Biochemist: How does a small helical binder grip a surface that mixes hydrophobic side chains, exposed backbone and scattered charges? That is the problem at this site on a thiol methyltransferase 1-like protein.

The target is: MTVWEERYQRGETGWDRGGVSPALTQLVDHLHLEARVLIPGCGRGHEVIELARLGFRVTAIDIAPSAIAHLSQQLEQEDLDAELVNGDLFAYAPDHCFDAVYEQTCLCAIEPEQRADYEQRLHGWLKPEGVLYALFMQTGIRGGPPFHCDLLMMRELFDASRWQWPEETGAVLVPHKNGRFELGHMLRRTGR

The starting minibinder is: MKKEEQYEKVDKGYFKFLKFLIKMVESGEVSPAQGRNILRQAIAYFAQLIEEIENGEYDDIDFW

Structure prediction before any mutation:
């Protein structure tokens, strides 16, 4: 199987053509060696595998048993380690905090009414001064899932008294095939 | 997929992107400075896709 055929079979947009996502690169460049990283709603687990290859201490949580089983198999195939949690992220109560959370899929998938609870959990999962790398889904339409992550509403949700936002021009674009895109922001936990 | 069809996929993608970005800026959801930053990144992304099509990178696969 050629390198191109392997990339095609993963079925993902531009960054997945064998390159590292600009969002993941930005996070990795910030982190110290062996940093603890949480990935809620890990899905297919591309980021879990990449971070594990780089030597980070990865925890992945997903409610779908099939997602966890698939990821477990991939980790075994590459002789990599990660902590896999099959469970409801709203019930997740780790006994330690993380240096970073990489949030891509959950915020846009949960009901908007759950966003405040999710923000509280994200904040609590991080160490003081830990970072949340949040990819805010831009659908441009009402309804969902995925639900549009209106950036003004995101700044209200991830309030400046609890989070330090990057400079106005610090967002990273992650495009998708269907004209949707995500805007990546590295938020630093503050407060409490 | 023929190159013309590949170009049509790119065109549809950036047309949808531009329409949405314009709406975000006009509504005030993003500032003009944010909009320019997002646009610059999008231009780089679509330019790379066009270059890849010209280089034949999608001739024998269905990326789209």
């Amino acid at each position: 199987m050629t390198v191109w055929e392997e990339r095609y079979q993963r079925g993902e947009t531009g960054w997945d053509r064998g390159g590292v996502s600009p969002a993941l690169t930005q996070l990795v460049d910030h982190l110290h060696l062996e940093a603890r990283v949480l990935i809620p709603g890990c899905g297919r687990g591309h980021e879990v595998i990449e971070l594990a290859r780089l030597g980070f201490r990865v925890t992945a949580i997903d409610i779908a048993p099939s997602a966890i089983a698939h990821l477990s198999q991939q980790l075994e195939q590459e002789d990599l380690d990660a902590e896999l949690v099959n469970g409801d992220l709203f019930a997740y109560a780790p006994d330690h905090c993380f240096d970073a959370v990489y949030e891509q899929t959950c915020l846009c998938a949960i009901e908007p009414e759950q966003r405040a609870d999710y923000e509280q959990r994200l904040h609590g999962w991080l160490k003081p001064e830990g970072v949340l790398y949040a990819l805010f889904m831009q659908t441009g339409i009402r309804g969902g899932p995925p639900f549009h992550c209106d950036l003004l509403m995101m700044r209200e949700l991830f309030d400046a008294s609890r989070w330090q936002w990057p400079e106005e021009t610090g967002a990273v674009l992650v495009p998708h095939k269907n004209g949707r895109f995500e805007l990546g922001h590295m938020l630093r936990r503050t407060g409490r | 997929m023929k190159k013309e069809e590949q170009y049509e996929k790119v065109d549809k993608g950036y047309f949808k992107f531009l329409k949405f970005l314009i709406k975000m800026v006009e509504s005030g959801e993003v500032s003009p400075a944010q909009g320019r930053n997002i646009l610059r990144q999008a231009i780089a992304y679509f330019a790379q896709l066009i270059e890849e099509i010209e280089n034949g990178e999608y001739d024998d696969i269905d990326f789209w």

Structural biologist: Every structure and binding outcome here is computed, with nothing measured.

Biochemist: What happens with Met24 to Val, in the binder's first helix?

Structural biologist: Met24 rests against the target's Phe181. The mutation is predicted to impair binding severely, leaving no reliable bound arrangement. Valine is probably too short to reach that ring, and its branched side chain suits a helix less well.

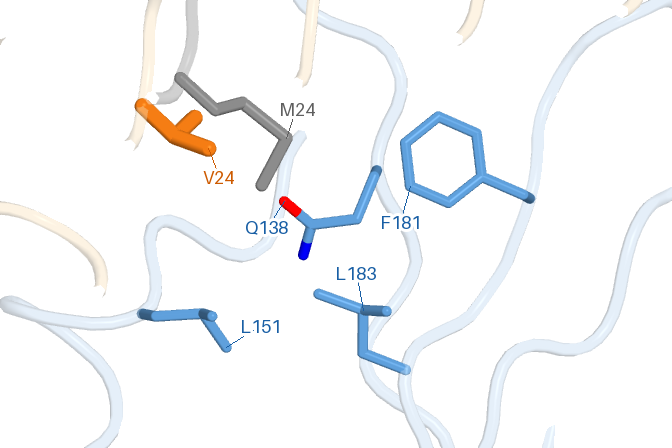
Met24 to Val near target Leu151, Phe181 and Leu183, with the old side chain gray, the new one orange and target residues blue. In every panel, a dashed line is a polar contact in that particular model; a bond that most other predictions lack is treated as absent in the text.

Biochemist: And Glu52 to Val, in the second helix?

Structural biologist: Glu52 forms a salt bridge with target Arg17. Predicted affinity is about unchanged, so the parent, our best design so far, stays. Val52 makes no lasting contact and the binder shifts, suggesting that the bridge is dispensable.

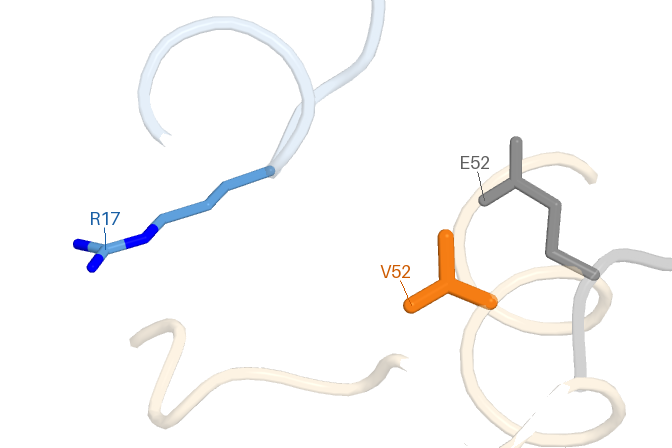
Glu52 to Val beside target Arg17.

Biochemist: What about Glu29 to Met, in the loop between the helices?

Structural biologist: Glu29 hydrogen-bonds to target His148 and the Leu151 backbone, despite lying against the negatively charged Asp150. Predicted affinity falls sharply, and the variant cannot be placed with confidence. Methionine's inability to replace those bonds may outweigh any relief from repulsion.

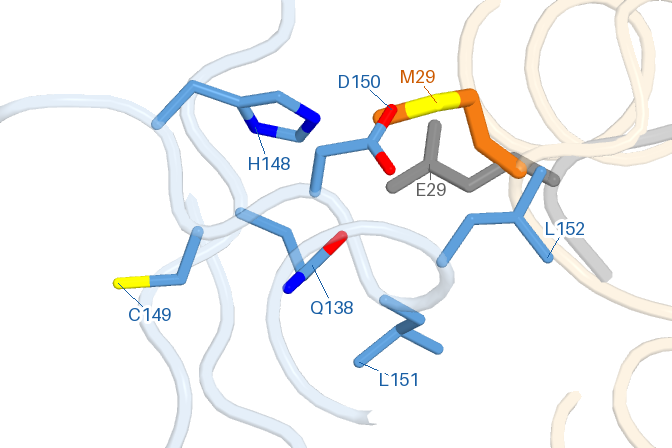
Glu29 to Met, overlaid on the parent's pose, near target His148, Asp150 and Leu151.

Biochemist: How does Glu57 to Phe fare, in the binder's tail?

Structural biologist: Glu57 has no consistent partner on the target. The predicted effect is neutral. Phenylalanine finds no partner either, so its ring presumably has little to contribute.

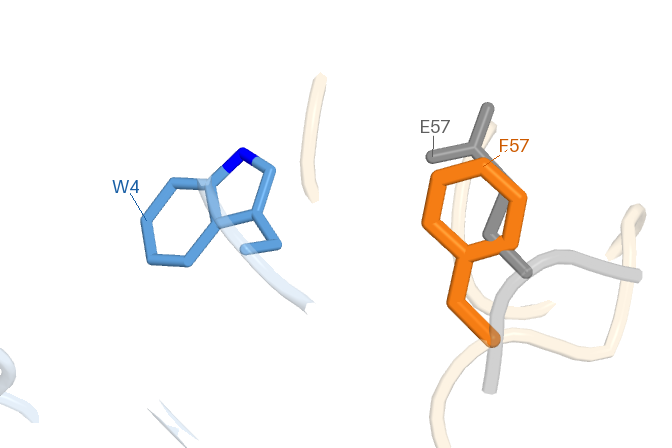
Glu57 to Phe, with target Trp4.

Biochemist: What does Gln34 to Arg do, early in the second helix?

Structural biologist: Gln34 lies against target Glu168. The mutation is computed to be strongly unfavorable, with no dependable model of the complex. Although arginine could in principle pair with that glutamate, its length or charge may fit poorly here.

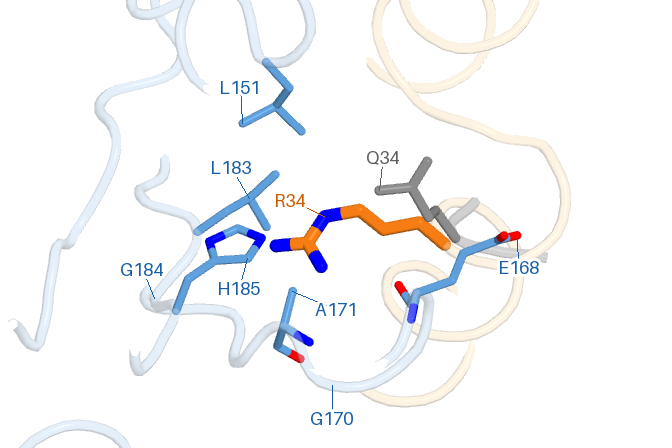
Gln34 to Arg, overlaid on the parent's pose, near target Glu168, Gly170 and Ala171.

Biochemist: And Gln34 to Glu?

Structural biologist: This replaces the same glutamine beside target Glu168. The variant is predicted to bind more tightly and becomes the parent. Glu34 contacts target Thr169 and Ala171 and hydrogen-bonds to the backbone of Gly170 and Ala171. A carboxylate is a good acceptor for backbone NH groups, which may explain the gain. Elsewhere, binder Met24 picks up target Leu151, while binder Lys16, Ser31 and Asn37 each lose a hydrogen bond.

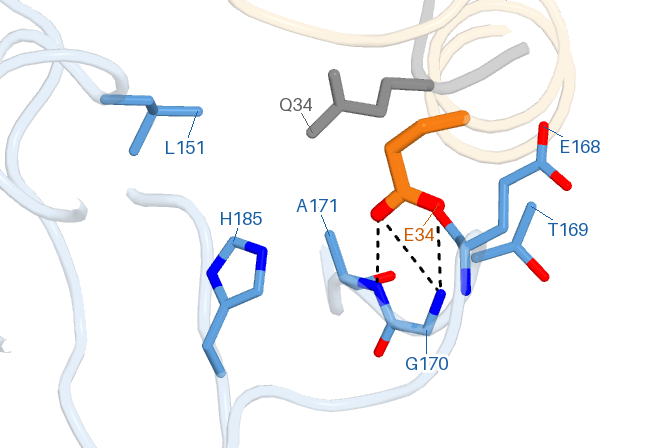
Gln34 to Glu beside target Glu168, Thr169, Gly170 and Ala171.

Biochemist: What comes of Phe17 to Val, in the first helix?

Structural biologist: Phe17 sits against target Leu173 and Phe181. Predicted binding stays much the same, and the parent is kept. Val17 touches target Gly179 and Phe181, while binder Lys16 regains a bond to the target's Asn178 backbone. Those contacts may offset the missing ring.

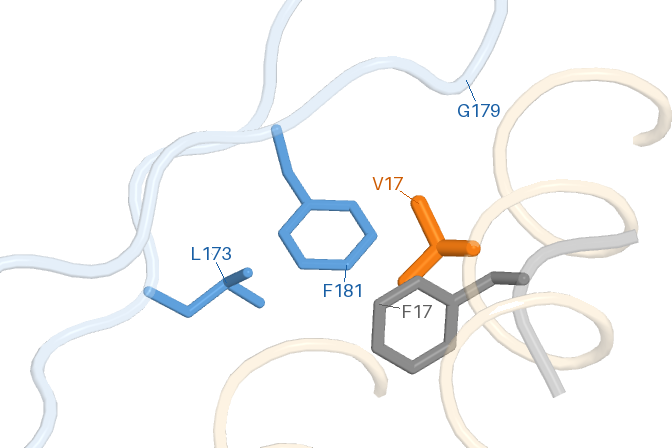
Phe17 to Val near target Leu173, Gly179 and Phe181.

Biochemist: How does Glu29 to Met behave with Glu34 in the binder?

Structural biologist: In this parent, Glu29 touches target Leu151 and Leu152 and still bonds to the Leu151 backbone. The predicted effect is again strongly negative, with no trustworthy placement. That backbone bond is common to both parents, so it may matter more than the one to target His148.

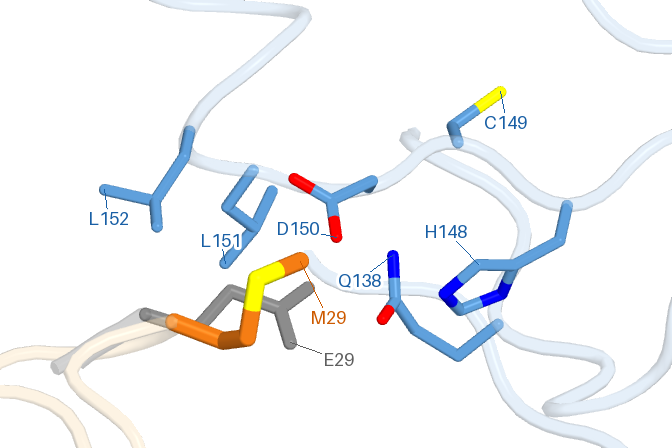
Glu29 to Met, overlaid on the parent's pose, near target Asp150, Leu151 and Leu152.

Biochemist: What about Trp64 to Thr, at the tip of the tail?

Structural biologist: Trp64 only grazes the target from His176 to Gly179. Predicted affinity hardly moves. Thr64 holds no stable contact and the binder repositions, so the tryptophan seems to add little in this parent.

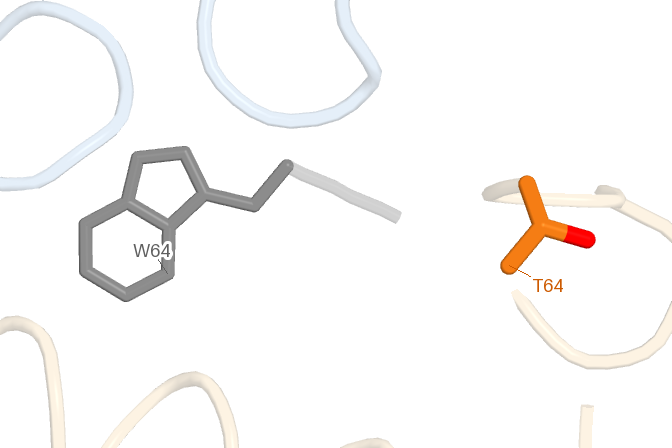
Trp64 to Thr, with the parent overlaid on the new pose and no target residue close enough to draw.

Biochemist: And Trp64 to Gln?

Structural biologist: The same glancing contacts are at stake, and the mutation is computed to be neutral. Gln64 brushes target Lys177 and Asn178, and binder Glu52 loses its bridge to target Arg17, again suggesting that this pair matters little. The parent keeps its tryptophan.

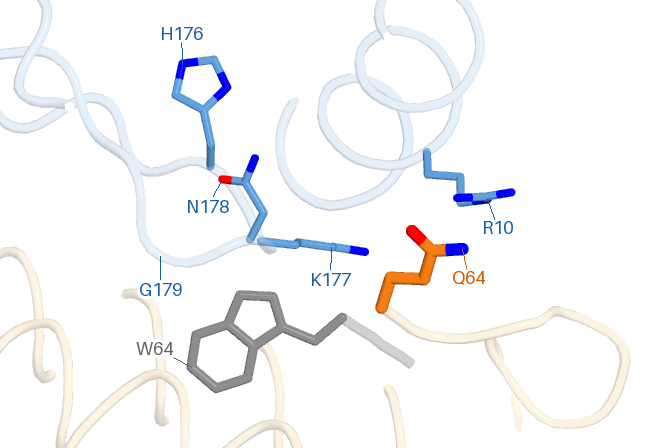
Trp64 to Gln near target His176, Lys177, Asn178 and Gly179.

Biochemist: What happens with Gln41 to His, midway along the second helix?

Structural biologist: Gln41 lies along target Val172 and Leu173 and hydrogen-bonds to the backbone of Ala171 and Leu173. The variant is predicted to bind far more weakly, and no convincing complex emerges. Glutamine's amide can both donate and accept at a strand edge, with a reach and geometry that histidine probably cannot match.

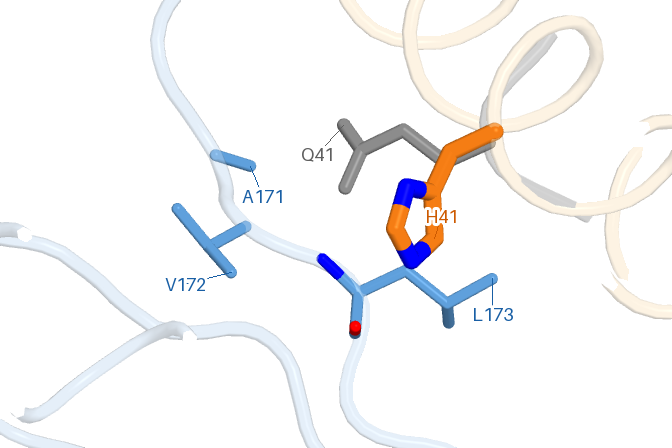
Gln41 to His, overlaid on the parent's pose, beside target Ala171, Val172 and Leu173.

Biochemist: And Asn37 to Gly, one helical turn earlier?

Structural biologist: Asn37 bonds to the backbone of target Ala171. Predicted affinity is roughly level in this round, so the parent stands. Gly37 has no persistent contact, and binder Glu34 loses its backbone bonds. Meanwhile, binder Ser31 bonds to target Glu168, and binder Trp64 meets target Arg180 and Phe181. These gains may compensate, so the Glu34 bonds do not appear essential in every setting.

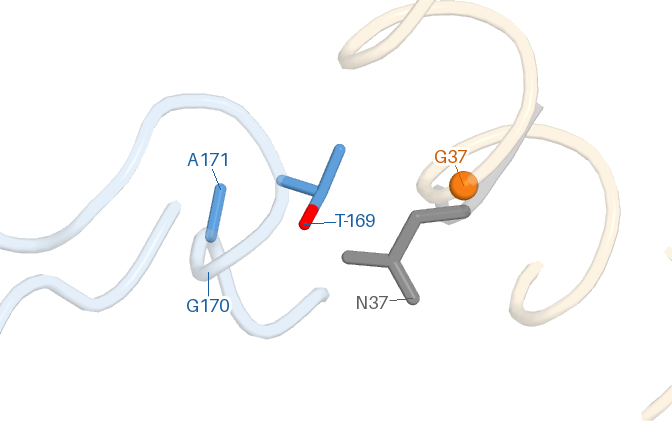
Asn37 to Gly near target Thr169, Gly170 and Ala171.

Biochemist: What does Phe20 to Met do, in the first helix?

Structural biologist: Phe20 covers target Gln138, Thr139, Gly140, His148 and Phe181. The mutation is predicted to improve binding and joins Glu34 in the parent. Met20 keeps the Gly140 and Phe181 contacts. In the binder's tail, Asp62 reaches target Lys177, and Trp64 meets target Pro175 and Phe181. A flexible hydrophobic chain may let the binder settle better than a rigid ring does, though the local contacts alone don't explain the gain.

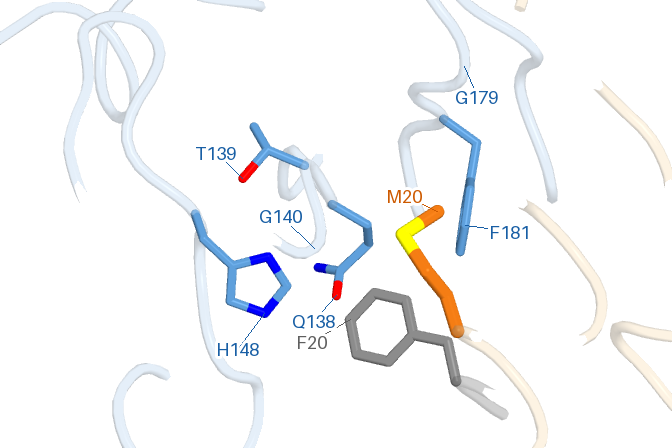
Phe20 to Met among target Gln138, Thr139, Gly140, His148 and Phe181.

Biochemist: How about Glu34 to Thr?

Structural biologist: Glu34 touches target Thr169 and bonds to the backbone of Gly170 and Ala171. Predicted affinity falls, so glutamate stays. Thr34 only skims target Glu168, the binder shifts, and the tail trades its recent contacts for one between Trp64 and target Lys177. Threonine is probably too short to reach that backbone.

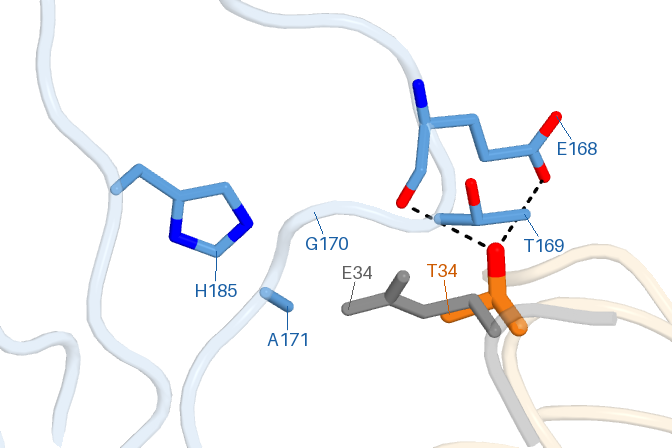
Glu34 to Thr near target Glu168, Thr169, Gly170 and Ala171.

Biochemist: And Gln48 to Arg, farther along the second helix?

Structural biologist: Gln48 makes only faint contact with target Gly14 and Trp15. The mutation is computed to be favorable and is carried forward. Arg48 has no steady partner, but the binder shifts, and its Tyr45 now touches target His176 and bonds to the Lys177 backbone. The tail contacts that came with Met20 are lost, and binder Lys16 nears the like-charged target Arg180. The benefit may be indirect, since arginine's own contacts don't account for it.

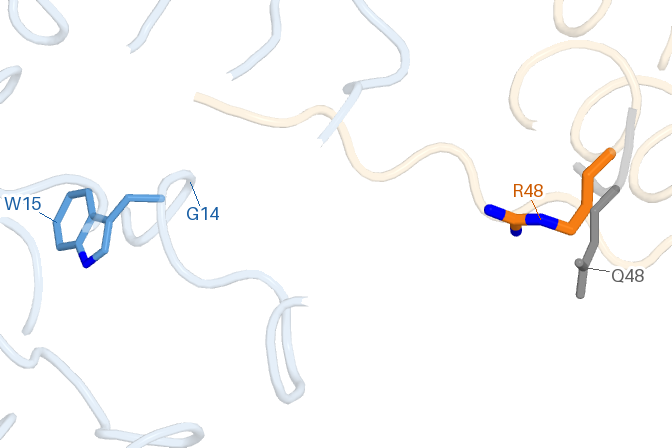
Gln48 to Arg, with target Gly14 and Trp15.

Biochemist: Which design comes out best overall?

Structural biologist: The one combining Gln34 to Glu, Phe20 to Met and Gln48 to Arg. It is predicted to bind far more tightly than the start, with a confidently modelled interface.

Its sequence is: MKKEEQYEKVDKGYFKFLKMLIKMVESGEVSPAEGRNILRQAIAYFARLIEEIENGEYDDIDFW

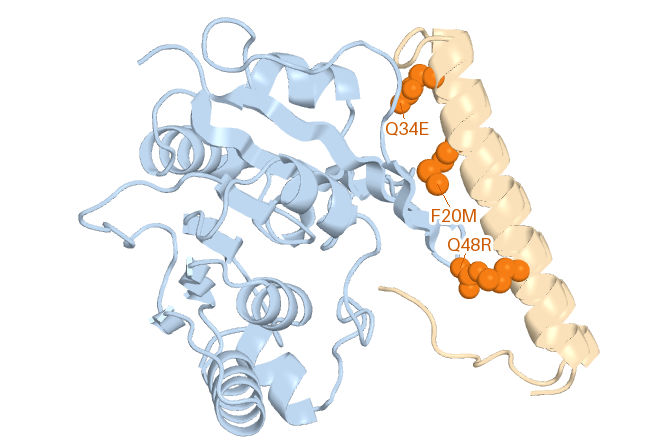
The whole final complex, with the target pale blue, the binder pale orange and side chains that differ from the start as orange spheres.

Biochemist: So what does this target want from a binder?

Structural biologist: The predictions favor hydrophobic cover around target Phe181, with flexible methionines at binder positions 20 and 24 and either phenylalanine or valine at 17. They also favor side chains that hydrogen-bond to exposed target backbone: binder Glu29 with Leu151, Glu34 with Gly170 and Ala171, and Gln41 with Ala171 and Leu173.

In the final model, binder Ile38 and Tyr45 extend the interface, Asp59 pairs with target Lys177, and Phe63 and Trp64 settle around target Trp15. No mutation tests those contacts in that arrangement. Arginine is favored at binder position 48 for unclear reasons, while 37, 52, 57 and 64 tolerate the replacements tried in earlier parents. The predictions argue against valine at 24, methionine at 29, arginine or threonine at 34, and histidine at 41, where side-chain reach and hydrogen-bond geometry appear to matter most.